# Fitting a nanobody to an aldehyde dehydrogenase

One aspartate stands out at this binding site. It sits in a loop of the target, an aldehyde dehydrogenase from Beijerinckiaceae (possibly a single domain of it), and the starting nanobody meets it with backbone hydrogen bonds, a serine and a tyrosine.

Target sequence: MAEKRVVDEGNQDDMGRILGYYVYADTEIWFEDDKVSRKDGPAVITPDGVERYYVNGKEITVEVRDFFAEHRWNPKKALSTPEKVAAFQEKFCK

Starting nanobody: QVQLVESGGGLVQVGGSLRLSCVVSGSDFEYYTIGWYRQAPGKRREMVADIPTKVYIYYAGSVKGRFTISRDNAKKTSYLQMNNVKPEDTGVYYCRLGVSNKYWGQGTQVTVSS

Computed backbone of the complex, before any changes:
């Protein structure tokens, strides 16, 4: 399971008890098992609102957006319910 | 077993350039985040540059515009190009695989002299 990490602009090693993601110049990036990864949402969110999807270090943004379109899911709400998250995980996280 | 080996450190004059390499073995390197850190005597280890994805690359403010991090996934190697070096860049430079602080190299010394 990906863990969220909040990082200030100071020494990042001082934040060692916060795991899962970093904020780099307001870009949020999720990590699992030392790789960019998130299984219940976008793994990268930039301050301009761009969302990218990664699982186990591999970017799958195009594939995920195609999956959302096939299901007629609104990308802004696509992974808003446990049922939709389970479908996403079945498709991409095996 | 994951191993990281830094190389390329040494003595460099103020304003000069140096290229560090980090060779990683024992992992599927291309799927891991990689970064460079440094530690000056009496100071904490600090982030210098990090490349969590191919698209997003981050630098400490003190090195922005002077240092460039890169990676070559085929060679399982990360590079830190250090240009226009300053005395405050002196320290031991470490590469880190991932973000858990679990996988570090042994470090390479960089000494900036006037």

The structures and binding effects here are computed predictions, so experiments might tell a different story. Numbering runs sequentially along each chain and follows no antibody scheme.

That aspartate is target Asp34. The binder's CDR3 loop hydrogen-bonds to it, CDR1 lies against it and neighbouring Lys35, and CDR2 covers strands carrying target Phe31 and Arg52. Each variant is built on the best design so far, called the template, and compared with it.

## CDR2 and the target's strands

Problem: Binder Val55, in CDR2, has no steady contact with the target. What comes of changing valine 55 to aspartate?

Solution: Predicted binding is greatly reduced, and no reliable pose emerges. Aspartate is costly to pull out of water, and this template may not position it to get anything in return.

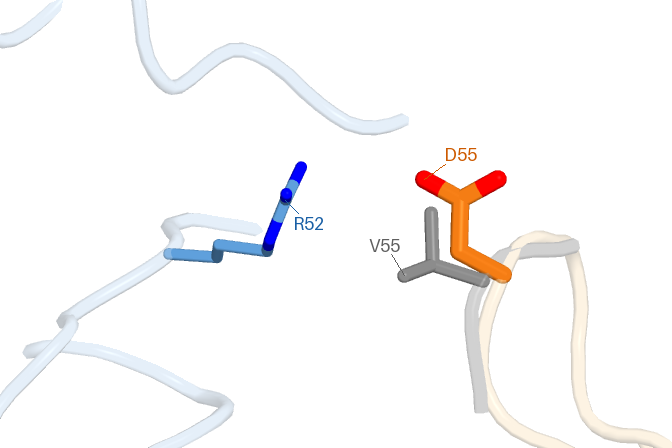
Valine 55 to aspartate, overlaid on the template's pose near target Arg52, with the old side chain gray, the new one orange and the target blue. Each close-up shows one of several predicted models, with close polar atoms joined by dashes; only those that persist from model to model count as bonds in the text.

Problem: Nearby, binder Thr53 rests against target Val36 and Tyr54. How does threonine 53 to asparagine fare?

Solution: This variant is expected to be a much weaker binder, and its placement is uncertain. Asparagine is more polar and lacks threonine's methyl group, which probably suits these hydrophobic neighbours.

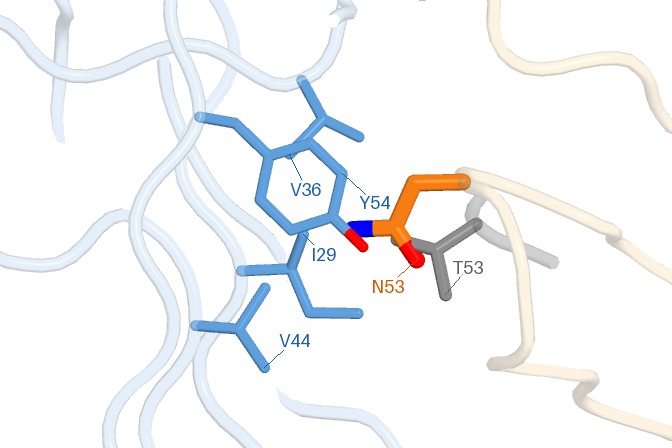
Threonine 53 to asparagine, overlaid near target Ile29, Val36, Val44 and Tyr54.

## Around the Asp34 loop

Problem: In CDR1, binder Tyr32 lies against target Asp34 and Lys35. What does tyrosine 32 to histidine do?

Solution: Predicted binding is sharply reduced, with no dependable pose. The smaller, more polar ring may cover this loop less well.

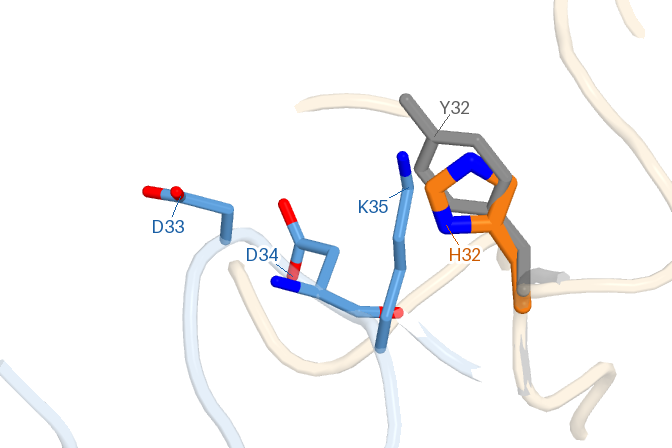
Tyrosine 32 to histidine, overlaid near target Asp33, Asp34 and Lys35.

Problem: Binder Gly98, in CDR3, only grazes target Asp34. What about glycine 98 to glutamate?

Solution: A much weaker binder is expected. The geometry is unresolved, but adding bulk and negative charge beside an aspartate could cause both crowding and repulsion.

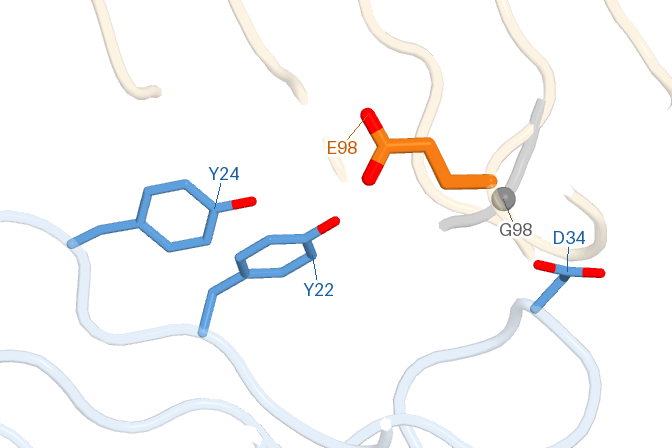
Glycine 98 to glutamate, overlaid near target Tyr22, Tyr24 and Asp34.

Problem: The template still has Thr53 against target Val36 and Tyr54. What happens with threonine 53 to leucine?

Solution: Predicted binding is reduced, and the new contacts are uncertain. Since polar asparagine and nonpolar leucine both lose ground, threonine's compact shape may matter more than hydrophobicity alone.

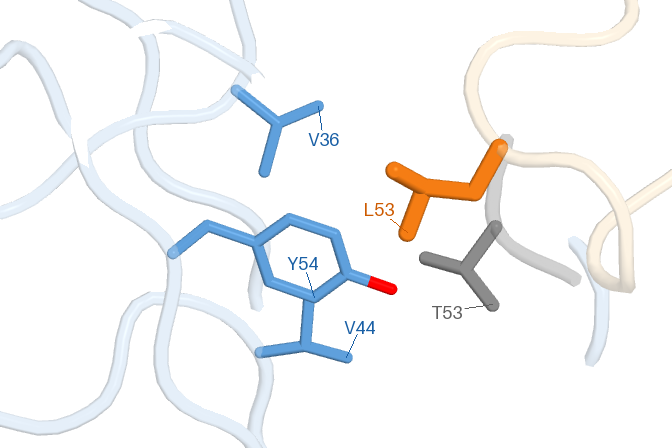
Threonine 53 to leucine, with target Val36, Val44 and Tyr54.

Problem: Binder Tyr31, in CDR1, spans target Lys35, Gly57 and Lys58. How does tyrosine 31 to tryptophan affect binding?

Solution: Predicted binding is greatly reduced, and no clear pose is found. Aromatic rings can lie well along lysine side chains, but tryptophan's double ring may be the wrong shape for these two loops.

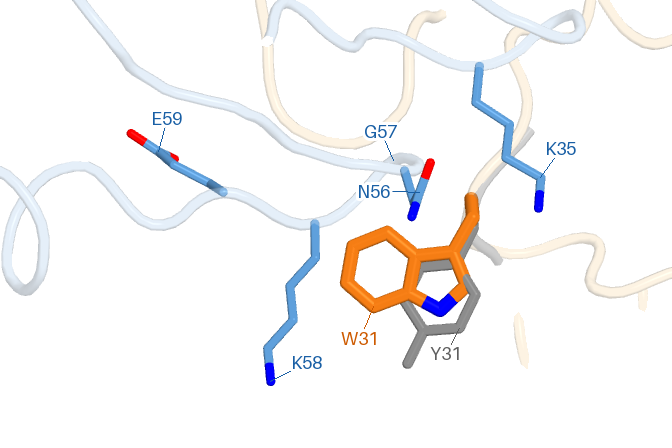
Tyrosine 31 to tryptophan, overlaid near target Lys35, Gly57 and Lys58.

## The Phe31 patch and its surroundings

Problem: Binder Pro52, in CDR2, contacts target Tyr24, Ile29 and Phe31, while Ser100 in CDR3 hydrogen-bonds to target Asp34 through backbone and side chain. What follows from proline 52 to isoleucine plus serine 100 to tyrosine?

Solution: The variant is expected to be a weaker binder and cannot be placed reliably. Losing serine's small hydrogen-bonding side chain is a plausible cost, though either substitution could be responsible.

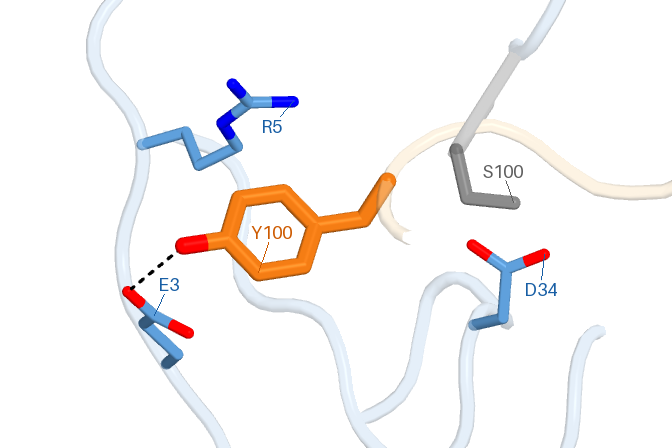
Serine 100 to tyrosine, with target Glu3, Arg5 and Asp34.

Problem: With binder Pro52 still against target Tyr24, Ile29 and Phe31, what does proline 52 to leucine do?

Solution: Predicted binding is improved, and this variant becomes the template. The binder shifts, with Leu52 resting on target Tyr24 and Phe31. A flexible hydrophobic side chain may fit these rings better than rigid proline.

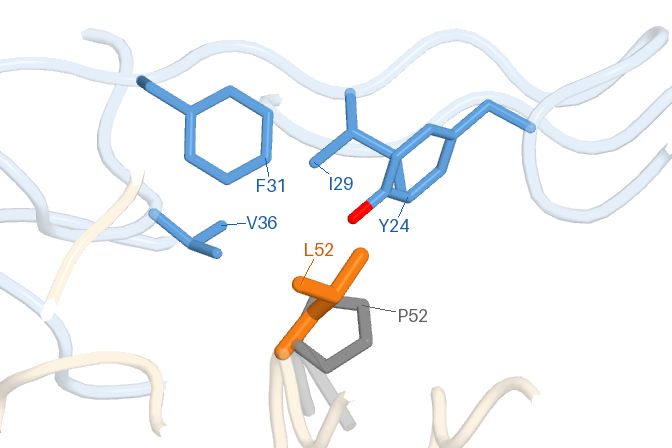
Proline 52 to leucine, with target Tyr24, Ile29, Phe31 and Val36.

Problem: Binder Leu52 now touches two aromatics, target Tyr24 and Phe31. How does leucine 52 to phenylalanine compare?

Solution: Predicted binding is reduced, so leucine stays. In an altered pose, the new ring meets target Tyr24, Val36 and Tyr54 but leaves Phe31. It may be too bulky to sit where leucine does.

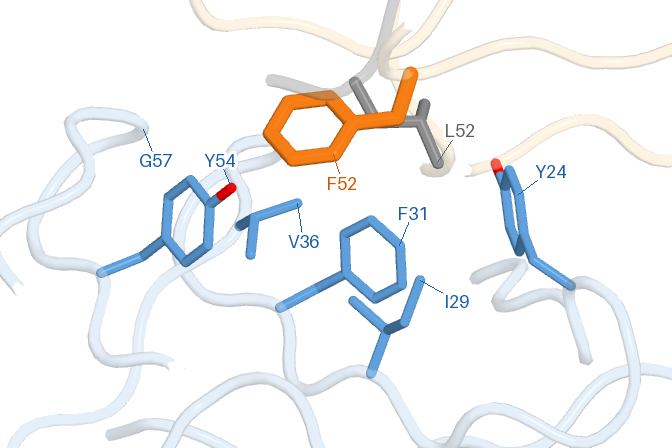
Leucine 52 to phenylalanine, with target Tyr24, Phe31, Val36 and Tyr54.

Problem: Binder Tyr59, further along CDR2, makes no consistent target contact. What is the effect of tyrosine 59 to arginine?

Solution: A much weaker binder is expected, with no trustworthy pose. The contacts do not explain this, though tyrosine might support the nanobody's own structure.

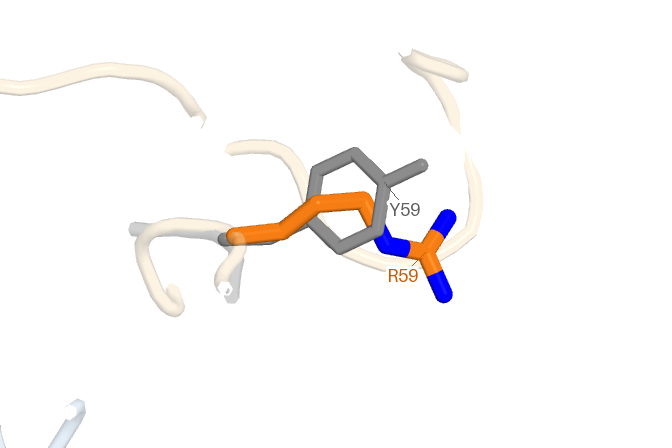
Tyrosine 59 to arginine, overlaid on the template's pose, with no target residue close enough to draw.

Problem: In this template, binder Tyr31 touches target Lys35 and Gly57, and Tyr58 in CDR2 touches target Tyr24. What comes of tyrosine 31 to valine together with tyrosine 58 to asparagine?

Solution: Predicted binding is greatly reduced, and the pose is unresolved. Removing two broad rings probably costs packing surface, but their separate effects are unknown.

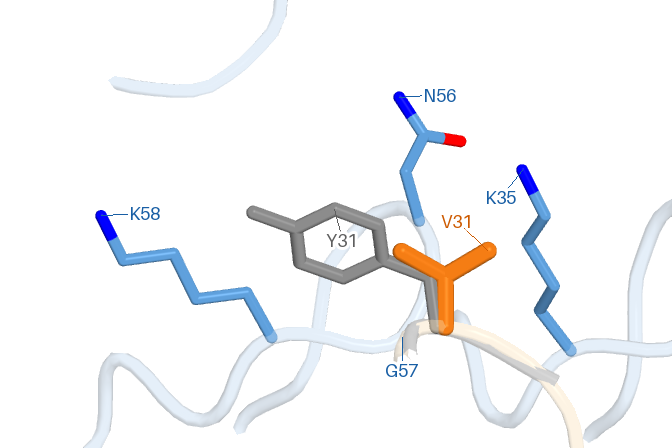
Tyrosine 31 to valine, overlaid near target Lys35, Asn56, Gly57 and Lys58.

Problem: Binder Thr33, in CDR1, leans on target Phe31. What happens with threonine 33 to proline?

Solution: The variant is expected to be a stronger binder and becomes the template. The pose moves, leaving binder Pro33 only brushing target Phe31, Asp34, Lys35 and Val36. Such light contacts hardly explain the gain. Proline restricts the backbone and may hold CDR1 in a useful shape.

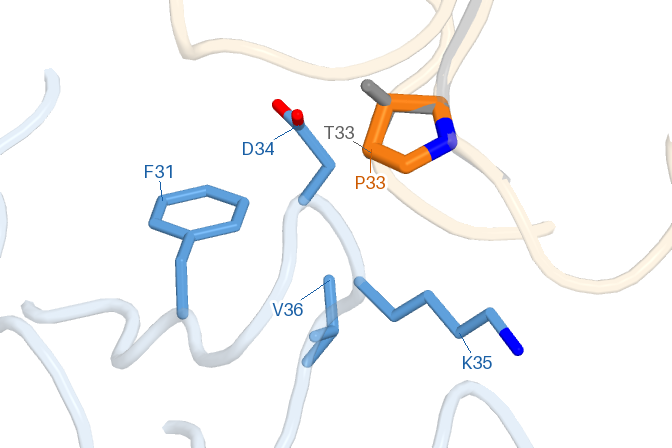
Threonine 33 to proline, with the old binder overlaid on the new pose near target Phe31, Asp34, Lys35 and Val36.

## CDR3 and the charged side chains

Problem: Binder Ser100 hydrogen-bonds to target Asp34 through both backbone and side chain. How does serine 100 to histidine fare?

Solution: Predicted binding is reduced. Histidine keeps the backbone bond but loses the side-chain one. As the pose shifts, binder Val99 settles against target Asp34 and gives up its backbone bond to target Arg5. Serine's short hydroxyl seems better placed to reach the aspartate.

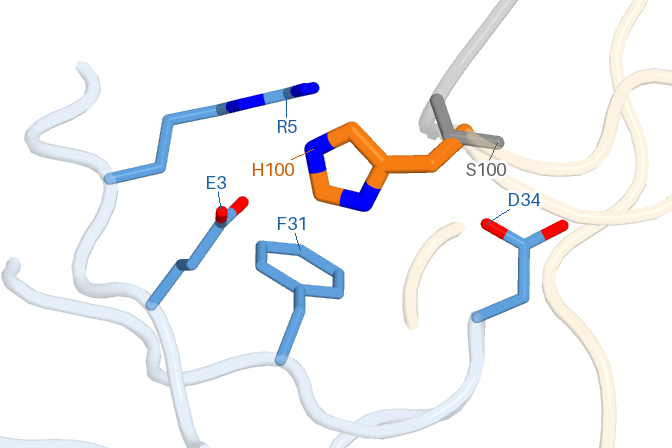
Serine 100 to histidine, with target Glu3, Arg5, Phe31 and Asp34.

Problem: Binder Tyr31 lies across target Lys35, Gly57 and Lys58, while binder Gly98 skims target Asp34. What do tyrosine 31 to serine and glycine 98 to histidine do together?

Solution: The result is expected to be a much weaker binder, with no settled placement. Lost packing in CDR1, crowding in CDR3 or both could account for it.

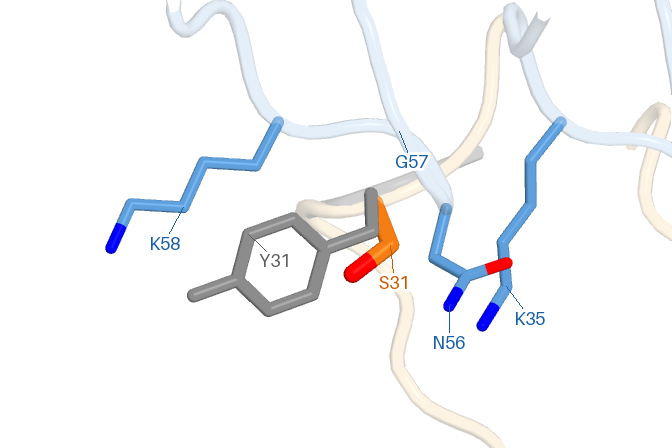
Tyrosine 31 to serine, overlaid near target Lys35, Asn56, Gly57 and Lys58.

Problem: Binder Asn101, in CDR3, has no regular partner on the target. What about asparagine 101 to aspartate?

Solution: Predicted binding is essentially unchanged, and the template stays as it is. The pose shifts, but aspartate finds no steady partner either, which may be why its charge matters little.

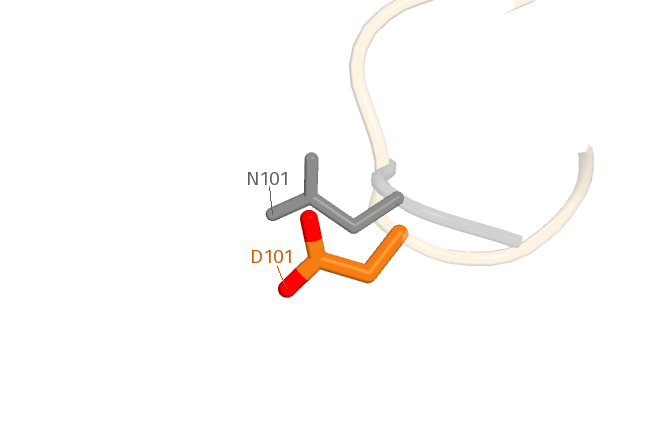
Asparagine 101 to aspartate, with the old binder overlaid on the new pose and no target residue close enough to draw.

Problem: Binder Val55 now lightly touches target Arg52, while binder Asn101 still lacks a steady contact. What follows from valine 55 to aspartate plus asparagine 101 to aspartate?

Solution: Predicted binding is improved, and both substitutions enter the template. In a shifted pose, binder Asp55 lies against target Arg52 and forms a salt bridge with it, while binder Asp101 remains unpartnered. The bridge apparently outweighs two like-charge pairings: binder Asp55 near target Glu59, and binder Lys54 near target Arg52.

Because Asp101 alone is neutral on the same template, Asp55 probably drives the gain, although a joint effect is possible. The same Asp55 greatly reduces predicted binding in the starting design, so binder Leu52 and Pro33 may be what brings it within reach of the arginine.

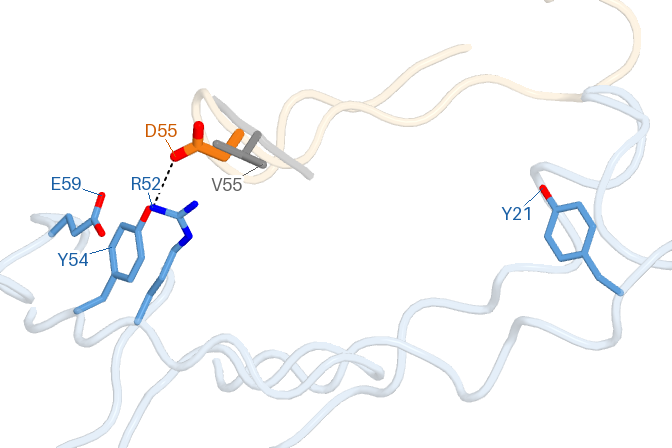
Valine 55 to aspartate, with target Tyr21, Arg52, Tyr54 and Glu59.

## Packing beside Asp34 and Val7

Problem: Binder Leu97 and Tyr103, both in CDR3, make only glancing contact with target Asp34. How does leucine 97 to phenylalanine with tyrosine 103 to asparagine turn out?

Solution: A weaker binder is expected. Both new residues still only graze target Asp34, but the pose moves. Binder Tyr32 gains a hydrogen bond to target Lys35 as binder Tyr31 loses its packing there. Binder Val99 gains packing against target Asp34 and loses its backbone bond to target Arg5. These indirect losses may outweigh the gains, and neither substitution can be singled out.

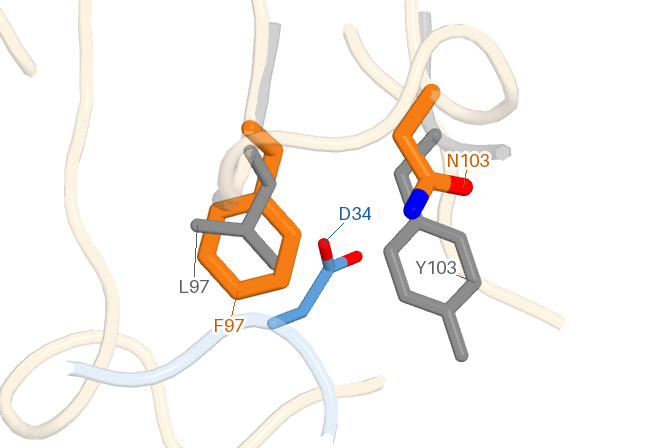
Leucine 97 to phenylalanine and tyrosine 103 to asparagine, with target Asp34.

Problem: Binder Tyr32 covers target Asp34 and Lys35, and binder Tyr58 now rests on target Val7. What comes of tyrosine 32 to valine plus tyrosine 58 to aspartate?

Solution: Predicted binding is greatly reduced, although both new residues keep the same neighbours. Binder Pro33 gains packing against target Phe31, as do binder Leu52 and Tyr56 against target Ile29. However, binder Tyr31 loses target Lys35, and Tyr56 loses target Thr46. Smaller side chains probably cover less surface, and a charge is a poor match for valine, but the two effects cannot be separated.

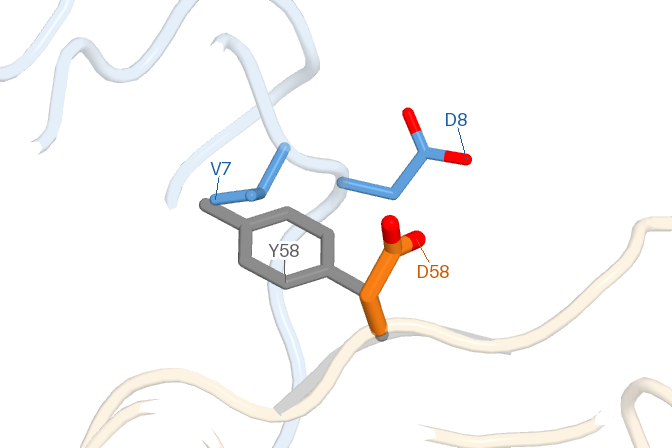
Tyrosine 58 to aspartate, with the old binder overlaid on the new pose near target Val7 and Asp8.

## The whole interface

The best design carries threonine 33 to proline, proline 52 to leucine, valine 55 to aspartate and asparagine 101 to aspartate. It is expected to be a much stronger binder than the starting nanobody, and its interface is modelled with confidence.

Final sequence: QVQLVESGGGLVQVGGSLRLSCVVSGSDFEYYPIGWYRQAPGKRREMVADILTKDYIYYAGSVKGRFTISRDNAKKTSYLQMNNVKPEDTGVYYCRLGVSDKYWGQGTQVTVSS

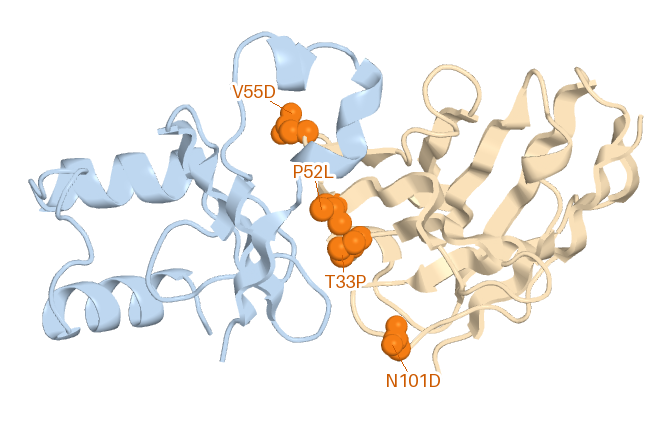
The final complex, with the target pale blue, the binder pale orange and the side chains that differ from the start as orange spheres.

In CDR2, the predictions favor a medium-sized hydrophobic residue at binder position 52, where leucine ends up against target Val7 and Phe31 and phenylalanine does less well. They favor compact Thr53 against target Tyr54, and Asp55 provided it can reach target Arg52. Binder Tyr56, never varied, also hydrogen-bonds to that arginine and covers target Val44 and Thr46.

Around target Asp34 and Lys35, the predictions favor tyrosines at binder positions 31 and 32, followed by proline at 33. Binder Asp28, also untested, adds a salt bridge to that lysine. CDR3 does best with small residues, Gly98 and a hydrogen-bonding Ser100, while Val99 keeps its backbone bonds to target Arg5 and Asp34.

The predictions argue against larger side chains at binder positions 53, 98 and 100, and against replacing the tyrosines at 31, 32 and 59. Binder Tyr58 may deserve the same caution, though it is only ever changed alongside another residue.